The binder covered a patch of a bacterial DUF4186 domain-containing protein where helices and loops brought lysines and arginines together with aromatic side chains. The structures here were all modelled, and each verdict on whether a change strengthened, weakened or maintained binding came from computation rather than measurement.

Target sequence: MFTTAQERKNALSKSKFRSRFFLSPEDIEYIKKASWPVIRSHAYDFIAQRVAPKHPENDGRQTPYAGHPVFKAQHATATCCRGCLAKWYGIPKGRMLTRGEVDMVVVAIVEWLEEHVGKNKVLPEKKSENQVPELQATFW

Starting binder, a 72-residue minibinder: GKSLRERALDFLKKNGLDQLAKIVKYNYKDLDSGNEKIKKEAIEMFILQAEEHKDDFKSEAQLEKLIKILKN

The predicted pose of the binder on its target:
């Protein structure tokens, strides 16, 4: 559990697993075409339906690793399941998320997306960063 | 014999690692891929995810046993 959002962001950046998530050129084009209000709306819908309930189906473990930029952001920010929310955000299991908690989670997701669209990942010669393993594609 | 995913699943269930067992069951079909590159990438990814959940293991040695299975 972390006392500030910055301390949490620093700890997340050190996770080898969560650091594997990145935005492909296709993800960036999707965000630009959809716009930030639409992307934020998708994030709210995914969190409200899949993660926020008191007992979400499979505890949110079915968050895909690819298919929508928000899903990648969820894994990168540890907002993908209730176990991760308890560990990284101090949001206890066993109750529905409050509206304030949903808002906080969506902010973390959108901030990650904004930072990663704005940084512009280097093109294909850094294949390990720009190629999401085909394993992520099979989760859809 | 048993597939790699099934061997990992059996180990995880036997040792009470239920969260990782569900993860490997539902999210890691590629551990059984006939494509060597796809399979190796799935192995690497699951090892990183298991390390992310290292606190669920009883010991570092238990985590190492899982990694040994995955790299065999």
């Amino acid at each position: 559990m972390f006392t500030t959002a910055q301390e949490r962001k620093n700890a997340l950046s050190k996770s080898k697993f969560r650091s594997r998530f990145f935005l492909s050129p296709e993800d960036i084009e999707y965000i630009k075409k959809a716009s930030w209000p639409v992307i934020r709306s998708h994030a709210y819908d995914f969190i409200a339906q899949r993660v926020a309930p008191k007992h979400p189906e499979n505890d949110g473990r079915q968050t895909p690793y690819a298919g929508h930029p928000v899903f990648k952001a969820q894994h990168a920010t540890a907002t993908c399941c209730r176990g991760c929310l308890a560990k990284w955000y101090g949001i206890p299991k066993g109750r529905m998320l409050t509206r304030g908690e949903v808002d906080m989670v969506v902010v973390a997701i959108v901030e990650w997306l904004e930072e990663h669209v704005g940084k512009n990942k280097v093109l294909p010669e850094k294949k390990s960063e720009n190629q999401v393993p085909e394993l992520q594609a099979t989760f859809w | 014999g048993k597939s790699l995913r099934e061997r990992a699943l059996d180990f995880l269930k036997k040792n009470g690692l239920d969260q990782l067992a569900k993860i490997v069951k539902y999210n890691y079909k590629d551990l059984d891929s006939g494509n060597e590159k796809i399979k190796k990438e799935a192995i690497e990814m699951f090892i990183l995810q298991a390390e992310e959940h290292k606190d669920d293991f009883k010991s570092e040695a238990q985590l190492e046993k899982l990694i040994k299975i995955l790299k065999n």

The binder's third helix made most of the initial contacts. Its E44 formed a salt bridge with target R20, M45, L48 and Q49 gathered around target F17, and E52 reached target S15 and R18. Binder K22 rested against target R61, while the binder's loop residues N27 and Y28 lay against target Y65. Every substitution below was made in the binder, and each trial was built on the running best and compared with it.

In trial 1, D30→E + E52→H was predicted to be very harmful. Binder D30, in the loop, had only grazed target E134 and L135, whereas E52 had hydrogen-bonded to S15 and paired with R18. The variant could not be placed confidently on the target. Losing the negative charge beside R18 was a plausible cause, though not an isolated one.

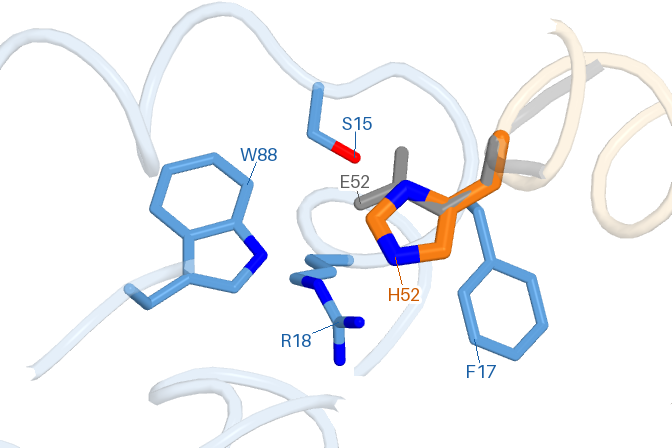
E52→H overlaid on the earlier pose near target S15, F17, R18 and W88, with the old side chain gray, the new one orange and the target blue. In every panel, a dashed line is a polar contact in that particular model; only those that persist from model to model count as bonds in the text.

Trial 2, D30→Y + E52→T, was also predicted to bind far worse, and gave no reliable pose. Threonine can hydrogen-bond, but it is short and neutral and could not replace the salt bridge to target R18.

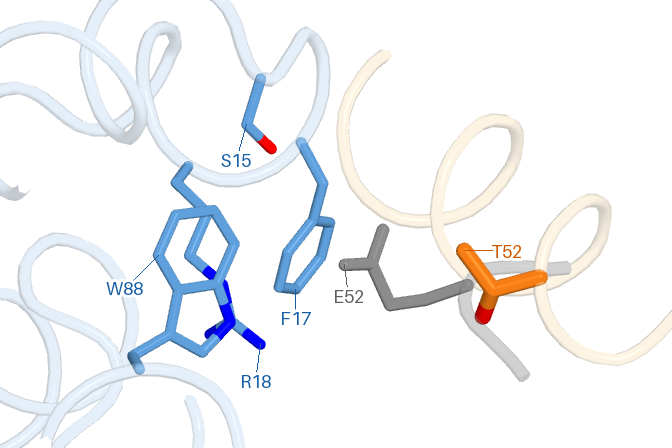
E52→T with target S15, F17, R18 and W88.

N27→F + E52→T, in trial 3, was predicted to be very harmful too. Binder N27 had rested on target Y65, but without a trustworthy pose the phenylalanine's contacts were unknown. Three variants with different accompanying substitutions had now removed the acid at 52, which pointed to that loss as the shared problem.

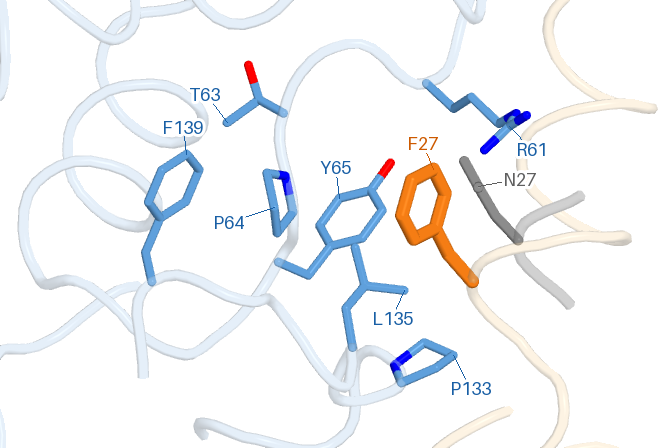
N27→F among target residues including R61, T63, P64 and Y65.

Trial 4 made I38→L + L48→N, which was predicted to be harmless. Position 38, in the third helix, had no lasting target contact either way. Asparagine at 48 kept leucine's packing against target K16 and F17 but lost R20, while binder M45 gained contact with Y65. Position 48 apparently did not require a hydrophobic residue. The starting design remained the running best.

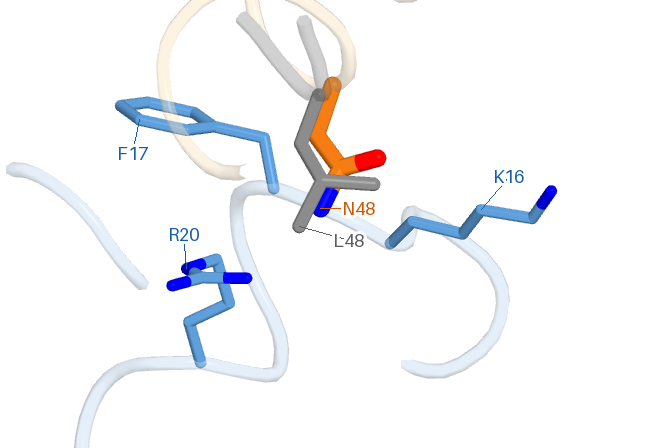
L48→N beside target K16, F17 and R20.

With N27→R + L48→D, trial 5 was predicted to bind better, and the pose shifted. Arginine at 27 retained the contact with target Y65, added packing against R61 and hydrogen-bonded to the backbone of T63. Aspartate at 48 still lay against K16 and F17, but formed a salt bridge with R20 where leucine had only packed. A long hydrogen-bond donor suited the target's loop, and an acid suited its basic helix, so either could have contributed. Both were carried forward.

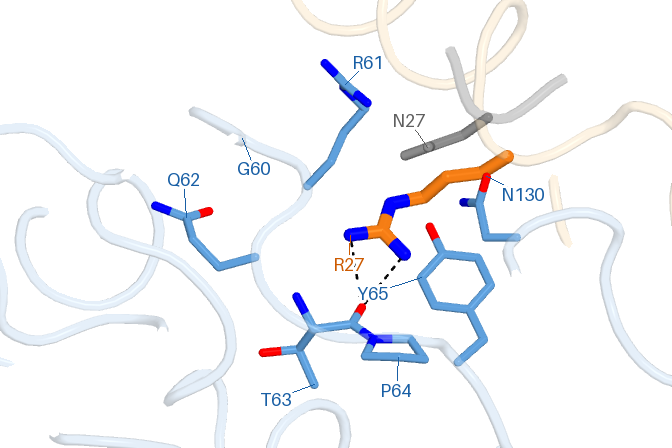
N27→R beside the target loop from G60 to Y65.

Trial 6, R27→L + D30→Y, was predicted to be harmful. In a shifted pose, leucine kept only Y65, giving up R61 and the hydrogen bond to T63. Tyrosine at 30 gained packing against target L135, where aspartate had made no stable contact, but this seemingly did not make up for the lost arginine.

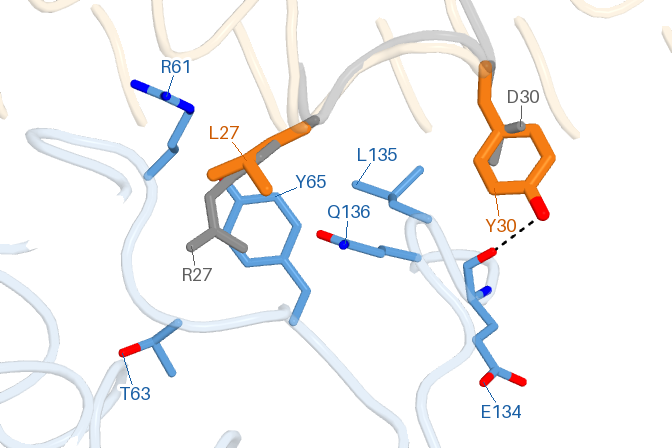
R27→L + D30→Y, with the old binder overlaid on the new pose, near target R61, T63, Y65 and L135.

Predicted binding was essentially unchanged by K29→L + E44→A in trial 7, and neither was kept. Loop position 29 had no consistent contact before or after. E44's original salt bridge had already given way to a backbone hydrogen bond with target R20, which alanine preserved. The glutamate side chain therefore looked dispensable in this design.

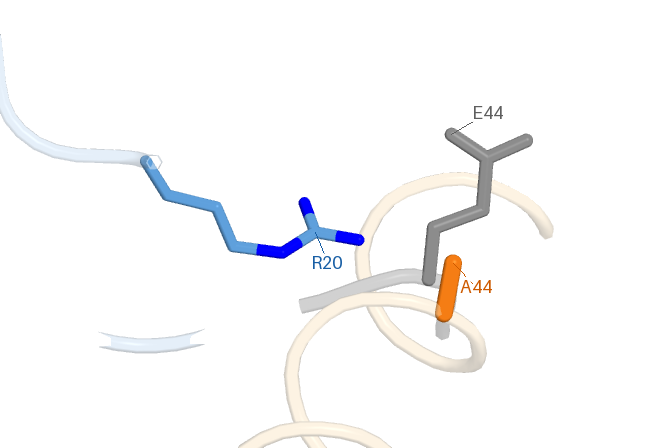
E44→A next to target R20.

In trial 8, D48→E + Q49→I was predicted to bind much worse, with no dependable pose. Binder D48 had paired with target R20, and Q49 had packed against F17 and hydrogen-bonded to Y65. Glutamate kept the charge but lengthened the side chain, while isoleucine removed the amide and branched close to the helix backbone. Either might have spoiled the fit.

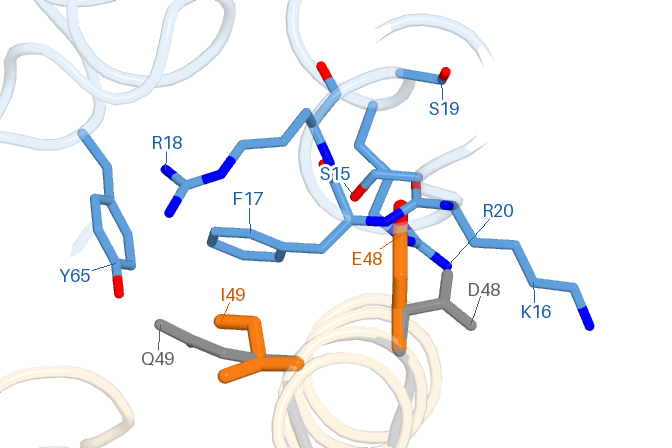
D48→E + Q49→I overlaid on the earlier pose near target K16, F17, R20 and Y65.

Y26→G + E52→D was predicted to be helpful in trial 9. Tyrosine in the binder's loop had packed against target R61, whereas glycine only brushed R61 and W140. Aspartate at 52 preserved the S15 hydrogen bond and R18 salt bridge, and added packing against R18 and a backbone hydrogen bond with K87. The shorter acid may have seated the helix more closely, or glycine may have let the loop relax. The pair entered the running best.

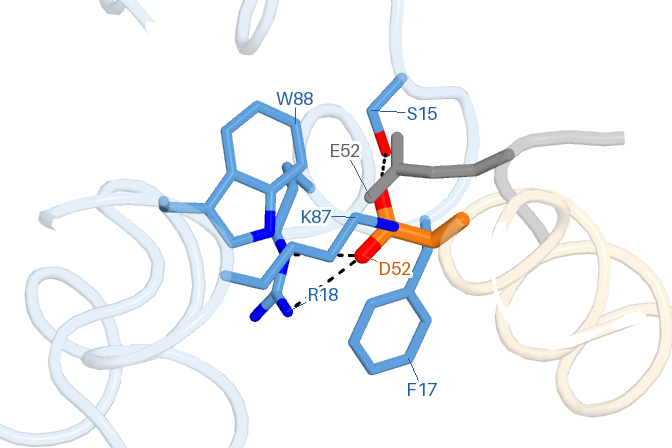
E52→D with target S15, F17, R18, K87 and W88.

For trial 10, E41→Q + D48→S, the prediction was much worse binding. Position 41, in the third helix, went from no regular contact to grazing target E129. Serine still touched K16 and F17, but offered R20 a hydrogen bond in place of a salt bridge, and binder D52 lost its packing against R18. Charge pairing probably mattered in this pose, although neutral residues at 48 had served in the earlier one.

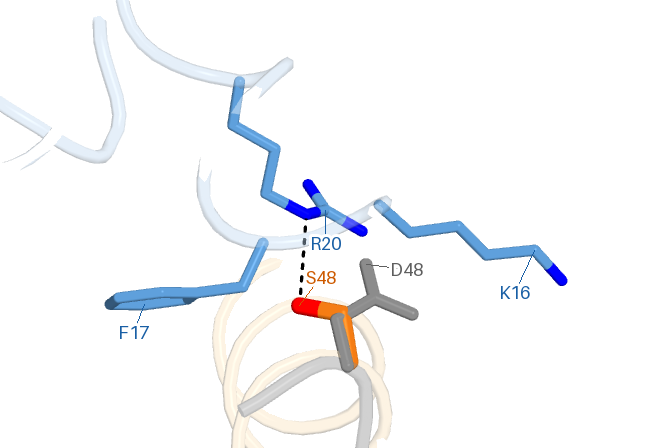
D48→S beside target K16, F17 and R20.

Trial 11 combined E44→Q + Q49→D and was predicted to bind worse. Position 44 only skimmed target R20 with either residue. Aspartate at 49 stayed against F17 but lost the hydrogen bond to Y65, and D52 again lost its packing against R18. A charged group may have been a poor neighbour for the phenylalanine ring.

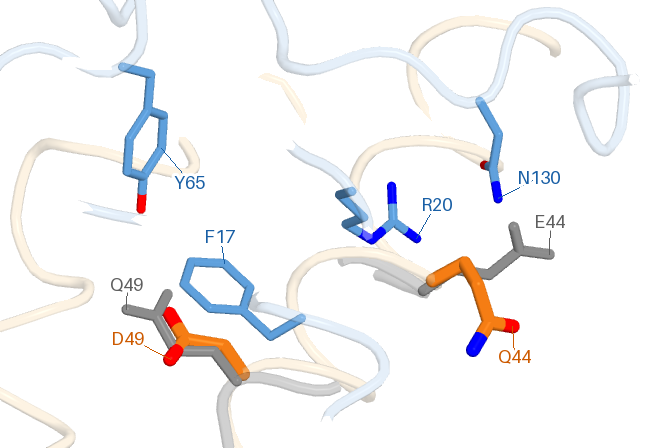
E44→Q + Q49→D near target F17, R20, Y65 and N130.

E41→R + A42→L, in trial 12, was predicted to be harmful. Neither original residue had engaged the target steadily. Arginine now brushed target N130 and L135, and leucine packed against F139. These added contacts did not explain the decline.

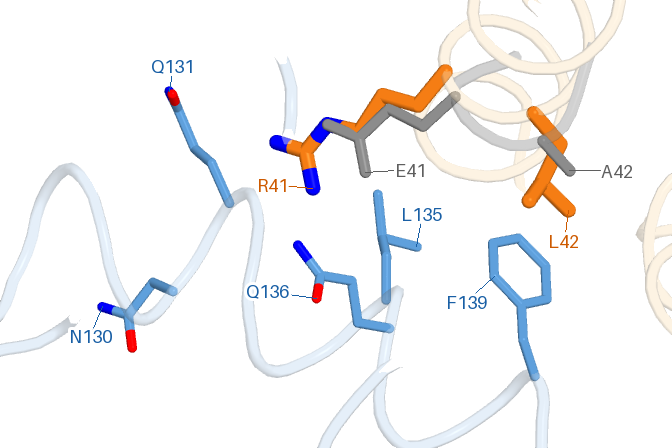
E41→R + A42→L near target N130, Q131, L135, Q136 and F139.

Trial 13, D30→P + D52→S, was predicted to be very harmful and yielded no credible pose. D30 had scarcely reached target L135, while D52 had engaged S15, R18 and K87. Proline could have distorted the loop, but the result matched every earlier removal of the acid at 52.

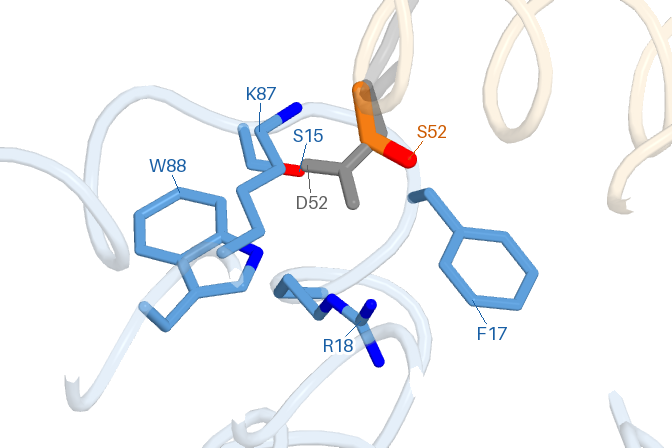
D52→S overlaid on the earlier pose near target S15, F17, R18, K87 and W88.

Much worse binding was predicted for I23→L + E51→R in trial 14. Position 23, in the second helix, had no persistent target contact with either side chain. Position 51 lost a faint contact with target K16, and D52 stopped packing against R18. Such small changes hardly accounted for the drop, though reversing a charge near the target's basic helix could have caused repulsion.

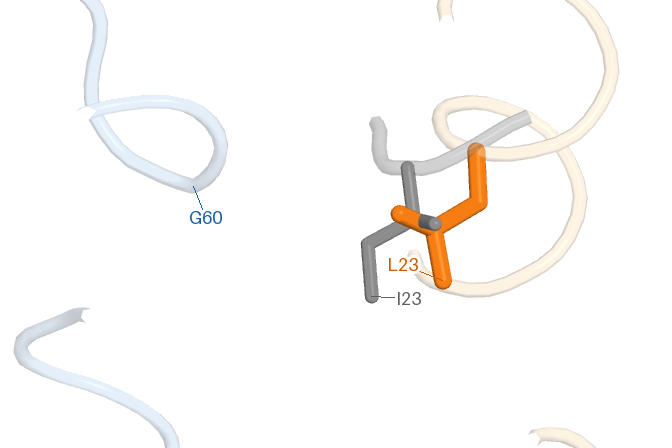
I23→L near target G60.

In trial 15, E41→V + M45→F was predicted to bind far worse, and its placement was uncertain. E41 had made no stable contact, but M45 had nestled among target F17, R20, Y65, L135 and F139. A flexible methionine can adapt to such a crowded site, where a rigid ring may not have fitted.

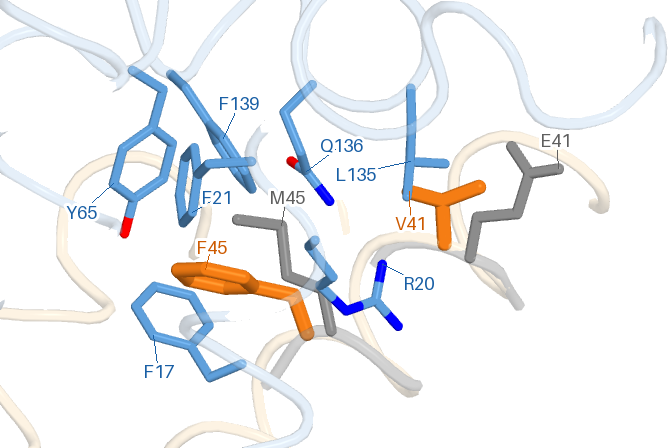
E41→V + M45→F overlaid on the earlier pose near target F17, R20, F21, Y65, L135 and F139.

Trial 16, E41→D + D48→E, was predicted to be very harmful despite conserving both charges. No convincing pose emerged. As this was the second such result with glutamate at 48, side-chain length seemed to matter for pairing with target R20 while fitting against K16 and F17.

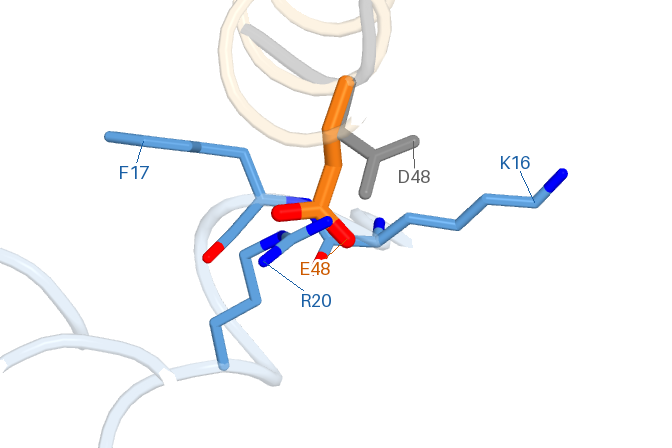
D48→E overlaid on the earlier pose beside target K16, F17 and R20.

E41→R + D48→P was predicted to bind far worse in trial 17, again without a reliable pose. Proline removed the acid facing target R20 and probably disrupted the binder's third helix. Arginine at 41 had already appeared in a harmful pair, so it could have shared the blame.

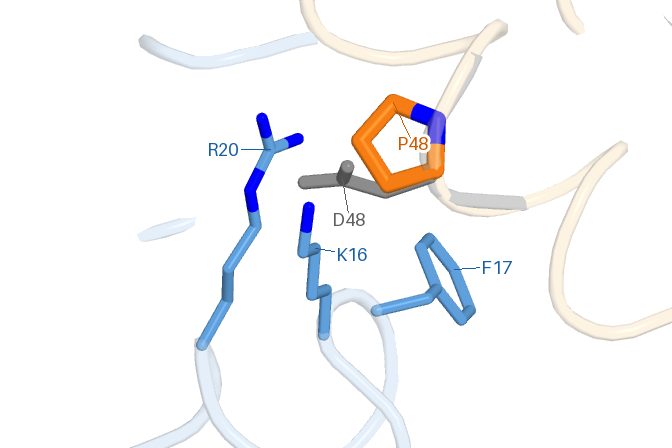
D48→P beside target K16, F17 and R20.

Trial 18, K22→N + Q49→L, was predicted to bind far better. Position 22 exchanged a salt bridge with target D59 for a backbone hydrogen bond with R61. Leucine at 49 kept the packing against F17 and gave up the hydrogen bond to Y65. As the pose shifted, binder Y28 gained its own hydrogen bond to Y65, I23 packed against G60 and K25 against R61. Leucine suits both a helix and an aromatic neighbour, and it lacks the branch near the backbone that isoleucine brought in trial 8. Still, the gain could not be assigned to either substitution alone. Both were kept.

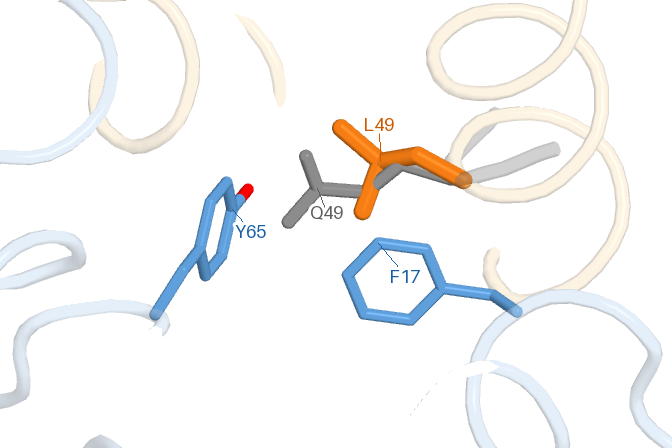
Q49→L with target F17 and Y65.

That variant was the overall best, carrying K22→N + Y26→G + N27→R + L48→D + Q49→L + E52→D. Its interface was modelled confidently, and it was predicted to bind far better than the start.

Final binder: GKSLRERALDFLKKNGLDQLANIVKGRYKDLDSGNEKIKKEAIEMFIDLAEDHKDDFKSEAQLEKLIKILKN

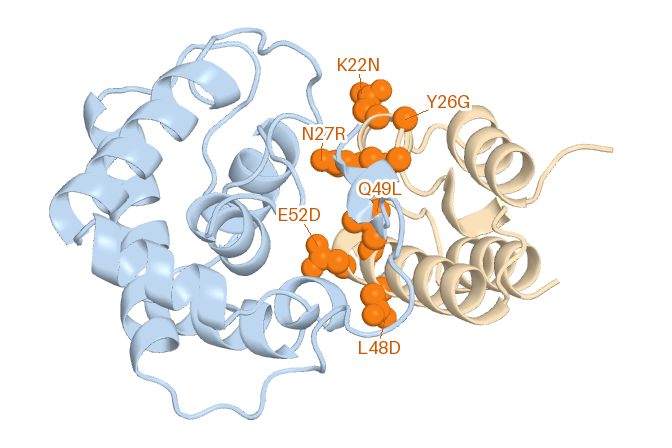
The final complex, with the target pale blue, the binder pale orange and the side chains that differ from the start as orange spheres.

For this target, the predictions favored a binder helix with two short acids: D48 facing target R20, and D52 facing S15, R18 and K87. Beside them they favored flexible, nonpolar side chains, M45 and L49, against target F17. Along the target's loop from G60 to Y65, they favored residues able to hydrogen-bond, with binder N22 and K25 meeting R61, R27 reaching the backbone of G60 and T63, and Y28 engaging Y65. Glycine at 26 accompanied an improvement, while positions 29, 38 and 44 tolerated change.

Because substitutions always came in pairs, these preferences were inferences. The most consistent warnings were against removing the acid at 52 or replacing the aspartate at 48, even with glutamate. On thinner evidence, the predictions also disfavored phenylalanine at 45, aspartate or isoleucine at 49, leucine at 27, and arginine at 41 or 51.